Target, a peptidyl-prolyl cis-trans isomerase: MTAIANNHVVSFHYKLTNAEGETLDQSQGEPLAYLHGAGNIIPGLENALTGKAVGDKFTVNVPAAEGYGEYNPDLVQEVPAQMFQGVENIQPGMQFQAQTDDGVQIVTVKAVEGDNIVVDANFPLAGQDLTFEVEIVEIRDASQEELDHGHVHGVGGHHH

Starting binder, a nanobody (VHH): QVQLQESGGGLVQAGGSLRLSCTTSGFTRRIRALSWFRQAPGEEREFVGAIDYSGGSTYYADSVKGRFTISRDNAKNTFYLQMNSLKTEDTAVYYCAALGFIFNKPYDAGNYGYWGQGTQVTVSS

In silico complex, binder last:
Amino acid sequence: MTAIANNHVVSFHYKLTNAEGETLDQSQGEPLAYLHGAGNIIPGLENALTGKAVGDKFTVNVPAAEGYGEYNPDLVQEVPAQMFQGVENIQPGMQFQAQTDDGVQIVTVKAVEGDNIVVDANFPLAGQDLTFEVEIVEIRDASQEELDHGHVHGVGGHHH
Amino acid sequence: QVQLQESGGGLVQAGGSLRLSCTTSGFTRRIRALSWFRQAPGEEREFVGAIDYSGGSTYYADSVKGRFTISRDNAKNTFYLQMNSLKTEDTAVYYCAALGFIFNKPYDAGNYGYWGQGTQVTVSS
């Protein structure tokens, strides 16, 4: 029975929940596939999948540091509403591109407070400990082309 | 439940321009990236380009780089593909797709859990 290792293409089902048990994402009817050892999925999940075999079902707890990073409260700022000129009806949850010293970043509106908008530049899911329920569906060797490109060469995945 | 709907496809002469739109709705989960893929008859689905939410970075296939531009209008929950200098080899069904947060790279169609139904683009000579 093949154990997951680097240079394998792994197909799997998953259900992702946060610490409160809220479902954040899951595979639908079809499994999803990735090239193992190429950084294509988050480190905590990839590490947990190493050594698993087809048919294995298990739960993985991924702390924030191994997931999407720690939450940084310094990335929450008040900005003047005038910076959103031309946008009507700004509401919490809206996302915008913002030019920063570090380049273009996505910010999320947290609150609208009169002439000021509170924005949050943290990555989505930053600071969250995550739980994955995983089922391994298929393991195959990557083709040389997949290895050369660093990603799965499947439906629509060739030419580069 | 996330839903994606493409529009803006049609017939255009080589050298012309077309803008595709993808409307997103049902955002119950955060997504990592929004992408365009295309599929020509008898071919596999091919990556065209993406915008990564985590850093605002855009990515393009070499075959479209410099000709296609991805942009986003968050006020309308709409994501665009501006296609300029179109060639007959750009003829395909174009799909928008959304990448979940577990995936770090936007290139592989197999990583995408959310797809639109597609819109036909035909480039005549």

The site combines a hydrophobic patch on the target (F12, Y14, L32, I41, F132) with accessible backbone along its A38 to I42 loop. Around these lie a second nonpolar surface (Y68, F123, L125), the acidic D25 and a loop carrying H151. The starting binder engages mostly through CDR3, with some help from CDR2 and the framework.

Numbering is sequential along each chain and follows no antibody scheme. All structures and binding effects here are computed predictions, with nothing measured at the bench. Each mutant is built on the running best, which at first is the starting binder.

The first mutant is F103I, and its computed outcome against the running best is strongly negative for binding. Binder F103, in CDR3, lies against target L32 and I41. With isoleucine there, the binder cannot be placed reliably, so there are no new contacts to inspect. Hydrophobicity alone is apparently insufficient, and a shorter, beta-branched side chain may lack the reach or shape this spot needs. F103 stays.

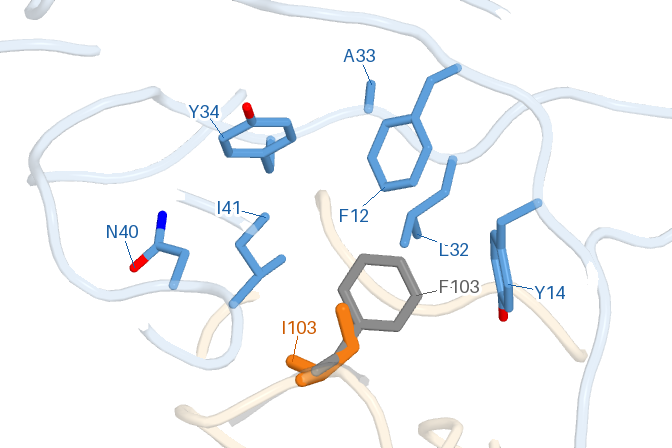
F103I near target L32, Y34 and I41, with the old side chain in gray, the new one in orange and target residues in blue. These views use one predicted model apiece and draw its polar contacts as dashes; the text follows the consensus of the predictions, so the two can differ.

Compared with the running best, the binder carrying Y114L shows essentially no change in predicted affinity. The CDR3 tyrosine hydrogen-bonds to target D25, whereas leucine has no hydroxyl and finds no lasting partner. Elsewhere, binder R30 gains a salt bridge to target E22, and binder R32 and F101 meet target F123. These may offset the lost bond, or the bond may be worth little. The edit is not kept.

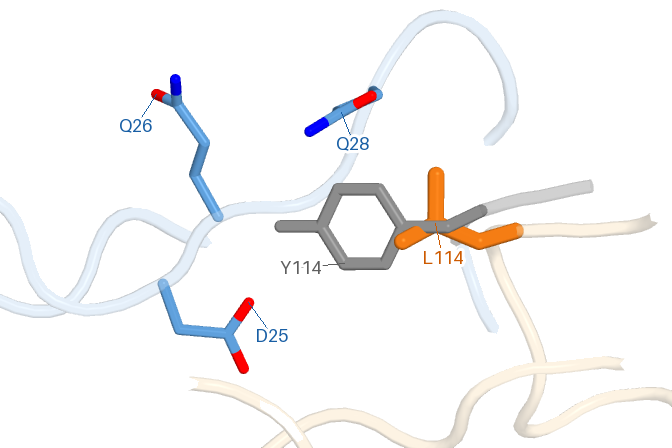
Y114L beside target D25, Q26 and Q28.

Following D108M, the target is expected to be bound far worse than by the running best. Binder D108, in CDR3, rests against target H151 and V152 and hydrogen-bonds to the V152 backbone. The methionine mutant yields no trustworthy pose. A short carboxylate is a good acceptor for a backbone NH, and a long, nonpolar thioether is probably a poor substitute. D108 stays.

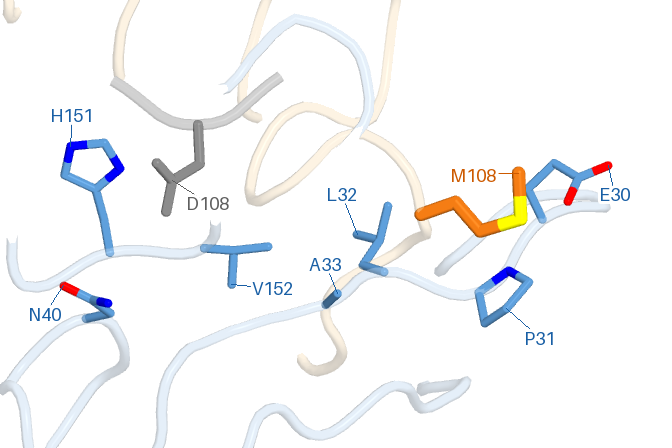
D108M laid onto the earlier design's pose, near target A33, H151 and V152.

What N104R does, basically, is reduce predicted binding. In CDR3, N104 hydrogen-bonds to the backbone of target G39 and I41, pairs its own backbone with target N40, and nestles against N40 and I41. With arginine, the binding geometry becomes uncertain. The likely lesson is that a compact amide, able to donate and accept hydrogen bonds, fits this loop better than a long cation does. N104 stays.

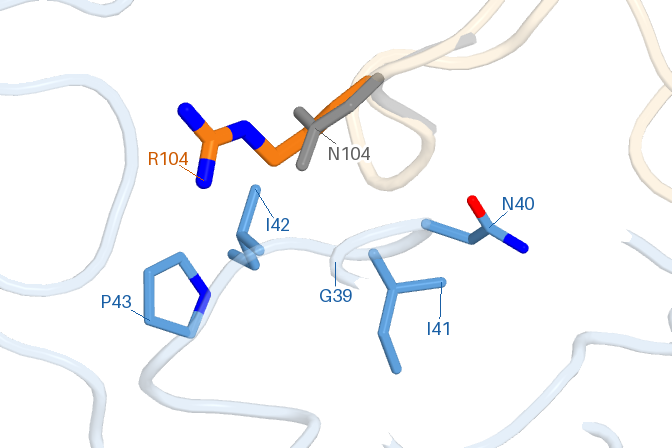
N104R along target G39, N40, I41 and I42.

Next is I102Y, which in the model underperforms the running best by a wide margin. Binder I102, also in CDR3, sits among target F12, Y14 and F132, while its backbone bonds to target Y68 and the backbone of target I42. No dependable pose emerges for tyrosine. Its larger ring and polar hydroxyl plausibly fit this aromatic pocket badly, which could disturb the backbone bonds too. I102 stays.

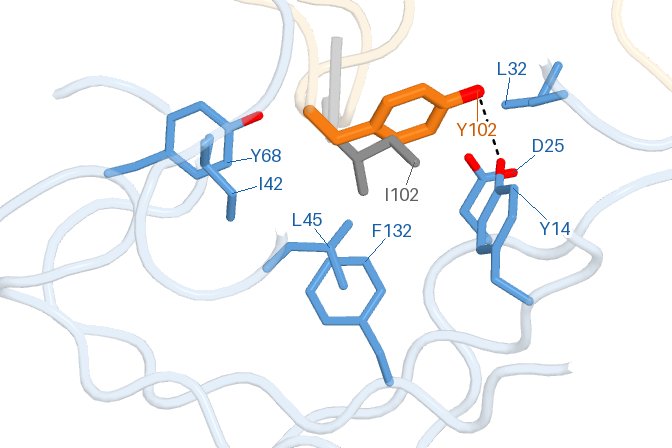
I102Y among target Y14, I42, Y68 and F132.

For F101I, the computed outcome against the running best is positive for binding. Both residues at this CDR3 position make a backbone hydrogen bond to target Y68 and lean on target Y68 and L125, but isoleucine also contacts target F123. The branched aliphatic side chain seems to fit this nonpolar surface better than a flat ring. This mutant becomes the running best.

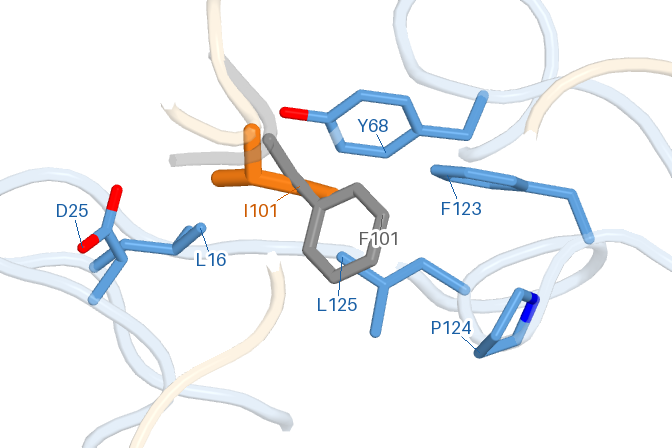
F101I beside target Y68, F123 and L125.

Compared with the running best, the binder carrying K105H+Y112Q shows a loss of predicted affinity. Both edits are in CDR3. Binder K105 hydrogen-bonds to the backbone of target A38, and histidine trades that for contact with target N40. Position 112 has no consistent target partner with either residue. The lost bond could explain the result, but so could a change in how Y112 supports the loop. Neither edit is kept.

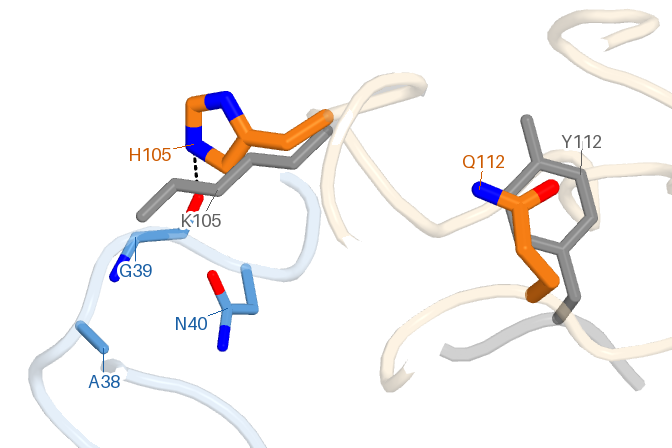
K105H+Y112Q with target A38, G39 and N40.

Following R30A+F103R, the target is expected to be bound about as well as by the running best. In CDR1, R30 lies against target L125, while alanine only grazes target L24 and D25. In CDR3, R103 keeps the contact with target L32, loses I41 and adds a hydrogen bond to the target's A33 backbone. The pose also shifts: binder I102 reaches target L32, and binder D108 and N111 gain hydrogen bonds to target H151 and N40, respectively. Arginine may supply the reach that isoleucine lacks at 103, though the second edit and the shift blur that comparison. The pair is set aside.

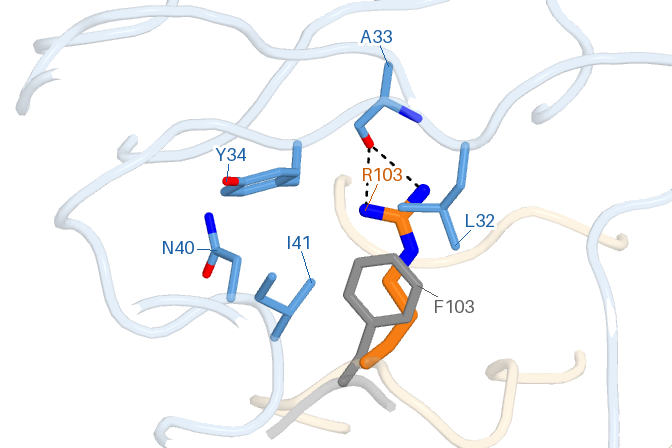
F103R near target L32, A33 and I41.

What T58D does, basically, is leave predicted binding as it was. Neither threonine nor aspartate at this CDR2 position holds a contact with the target, so the added charge presumably has little to act on. The running best is unchanged.

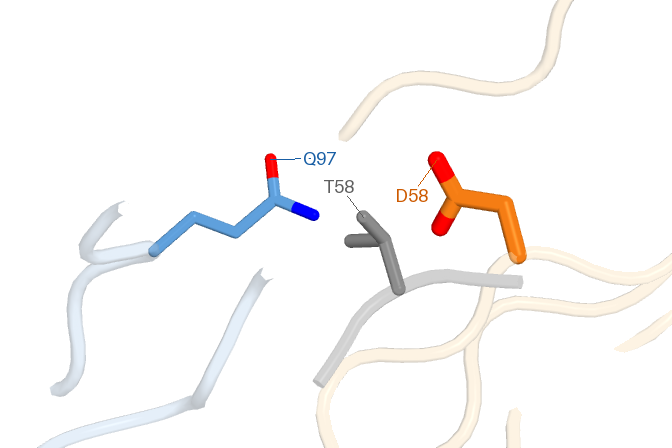
T58D with target Q97.

Next is S54M+G113H, which in the model outperforms the running best. In CDR2, S54 contacts only target F123, while the longer, nonpolar methionine spans target F123 and Y68. In CDR3, G113 has no stable contact, and histidine brings a ring against target L32. Binder N111 also gains a hydrogen bond to target N40, and binder N104 loses its packing against target I41. Both edits appear to cover more hydrophobic surface, but neither can be credited alone. They join F101I in the running best.

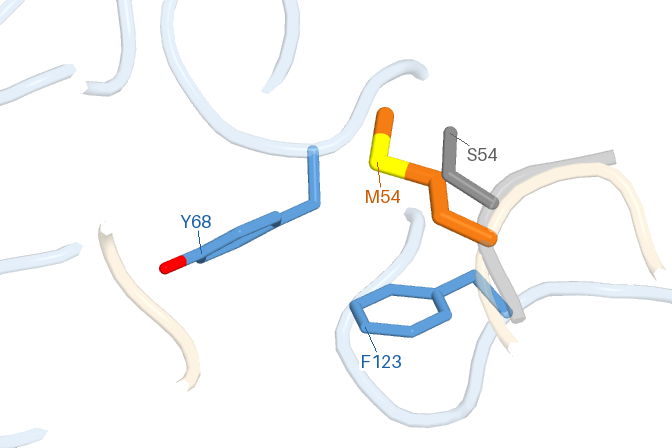
S54M beside target Y68 and F123.

For Y53R+G110K, the computed outcome against the running best is strongly negative for binding. In CDR2, Y53 lies across target Q95, I106 and F123, whereas arginine offers just a hydrogen bond to Q95. In CDR3, G110 makes a backbone hydrogen bond to target H151, and lysine instead puts positive charge near target R140. The binder shifts, picking up some packing through its R29, R32 and N104 while its N111 lets go of target N40. Lost aromatic packing and charge repulsion are both plausible causes. Neither edit is kept.

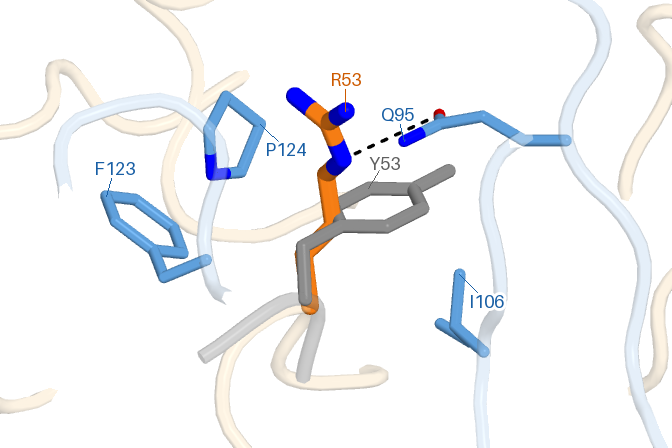
Y53R near target Q95, I106 and F123.

Compared with the running best, the binder carrying G100R shows a gain in predicted affinity. Glycine at this CDR3 position has no persistent contact. Arginine forms a salt bridge with target D25, hydrogen-bonds to target Y14 and the Q26 backbone, and lies along target L32, while binder I101 gives up a contact with D25. Arginine seems well matched here, with an aliphatic stem suited to nonpolar surface and a charged tip suited to a cluster of oxygen atoms. G100R is carried forward.

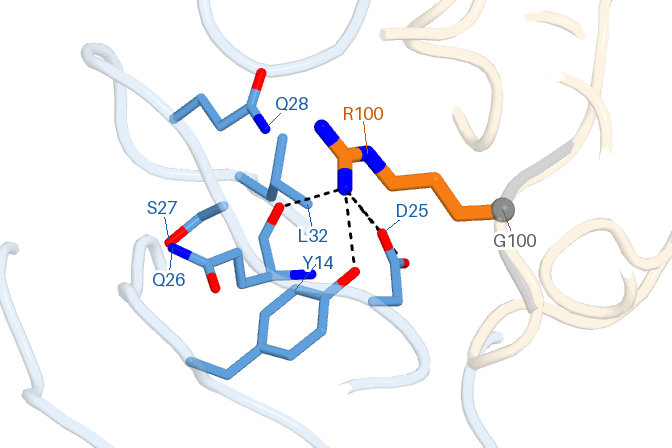
G100R among target Y14, D25, Q26 and L32.

Following S57F, the target is expected to be bound about as well as by the running best. The CDR2 serine only brushes target V104, and phenylalanine rests against target D102. A hydrophobic ring probably earns little beside a carboxylate, so added contact need not mean added benefit. S57 stays.

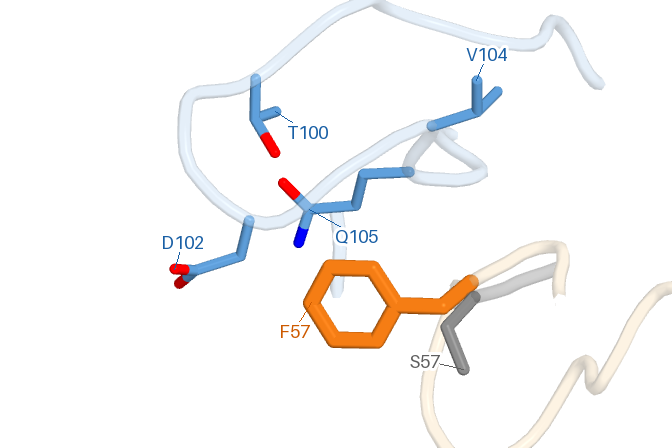
S57F near target D102 and V104.

What G56A does, basically, is leave modelled binding where it was. Binder G56, in CDR2, shares a backbone hydrogen bond with target Q105. Alanine loses it and only skims target V104, while binder I101 regains contact with target D25. That backbone bond may contribute little, or its loss may be compensated. G56 stays.

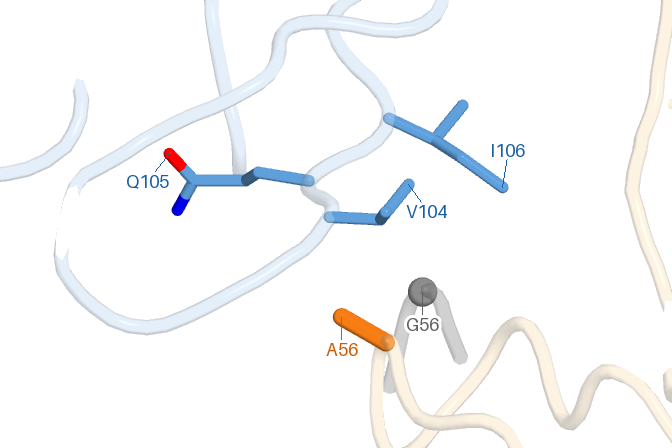
G56A beside target V104, Q105 and I106.

Next is N111T, which in the model underperforms the running best. In CDR3, N111 both touches and hydrogen-bonds to target N40, and threonine keeps only the touch. Binder F103 also loses target L32, although binder K105 gains a bond to target N40 and binder I101 meets target D25. Threonine's hydroxyl probably sits too close to the backbone to stand in for the amide. N111 stays.

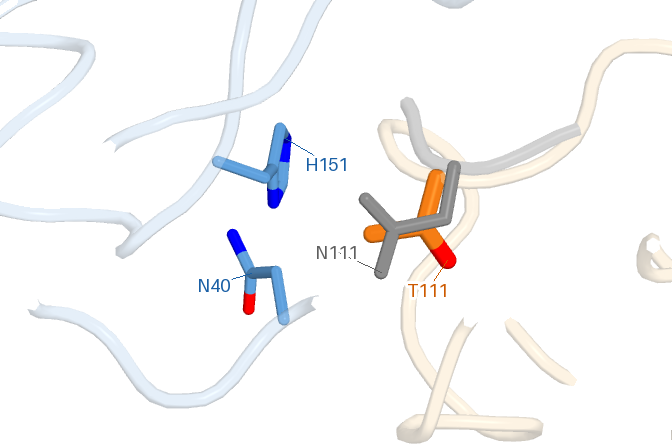
N111T with target N40 and H151.

For I51E, the computed outcome against the running best is flat for binding. Both side chains at this CDR2 position contact target I106, and glutamate adds a hydrogen bond to target Q97. The cost of stripping water from a carboxylate may cancel the value of that bond. I51 stays.

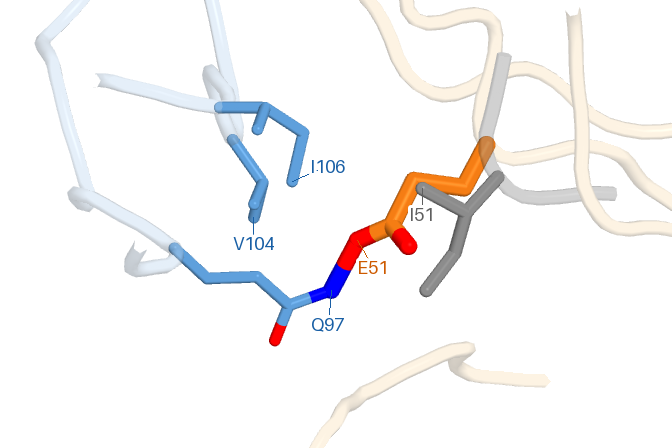
I51E near target Q97, V104 and I106.

Compared with the running best, the binder carrying R100G+G110S shows a loss of predicted affinity. Glycine at CDR3 position 100 gives up the arginine's interactions with target Y14, D25, Q26 and L32, and binder I101 again meets D25. At 110, glycine makes glancing contact with target A33, H151 and V152, and serine does likewise with H151, V152 and V155. Since G100R alone improves the prediction, its reversal is the likely cause, while the effect of G110S remains unresolved. Neither edit is kept.

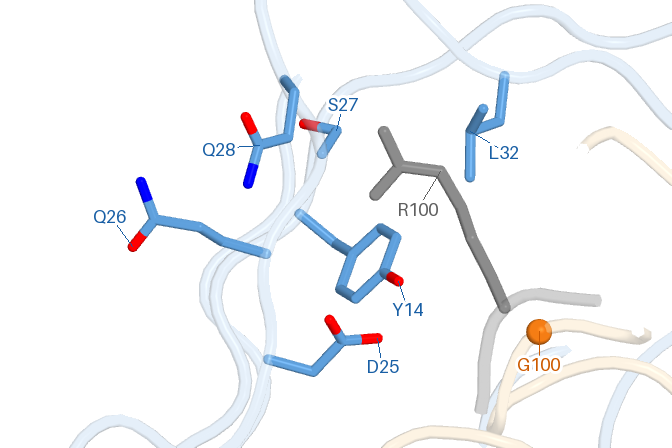
R100G among target Y14, D25, Q26 and L32.

The overall best carries S54M+G100R+F101I+G113H. It has a confidently modelled interface and is predicted to bind far better than the starting binder.

Its sequence: QVQLQESGGGLVQAGGSLRLSCTTSGFTRRIRALSWFRQAPGEEREFVGAIDYMGGSTYYADSVKGRFTISRDNAKNTFYLQMNSLKTEDTAVYYCAALRIIFNKPYDAGNYHYWGQGTQVTVSS

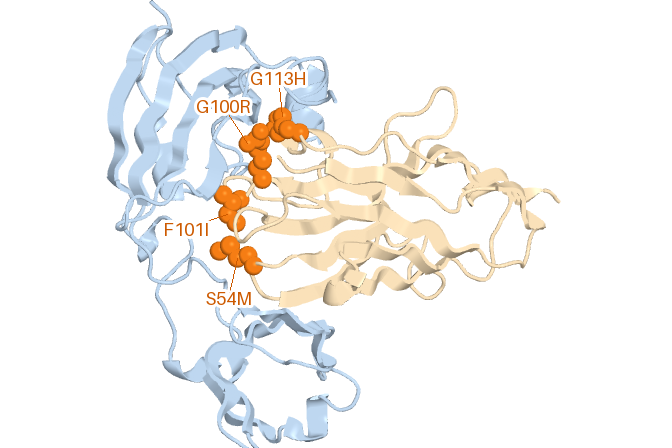
The whole final complex, with the target in pale blue, the binder in pale orange and side chains that differ from the start as orange spheres.

For this target, the predictions favor an interface carried by binder CDR3. They favor arginine at 100 to pair with target D25, isoleucine at 101 against target Y68, F123 and L125, and isoleucine at 102 in the pocket of target F12, Y14 and F132. Position 103 seems to need reach toward target L32: phenylalanine serves, and arginine is tolerated alongside R30A. Around this core, they favor short polar residues, with N104 on the target's G39 to I41 backbone, D108 at target H151 and N111 at target N40. Binder M54 and H113 are favored as a pair, covering neighboring hydrophobic surface.

The predictions argue against tyrosine at binder position 102, isoleucine at 103, arginine at 104, methionine at 108 and threonine at 111. They also disfavor K105H+Y112Q and Y53R+G110K, so the cautious choice is to keep those original residues, including the aromatic ring at 53, and to keep positive charge away from target R140. The edits tried at binder 51, 56, 57, 58 and 114 make little predicted difference, so those positions appear to allow more freedom.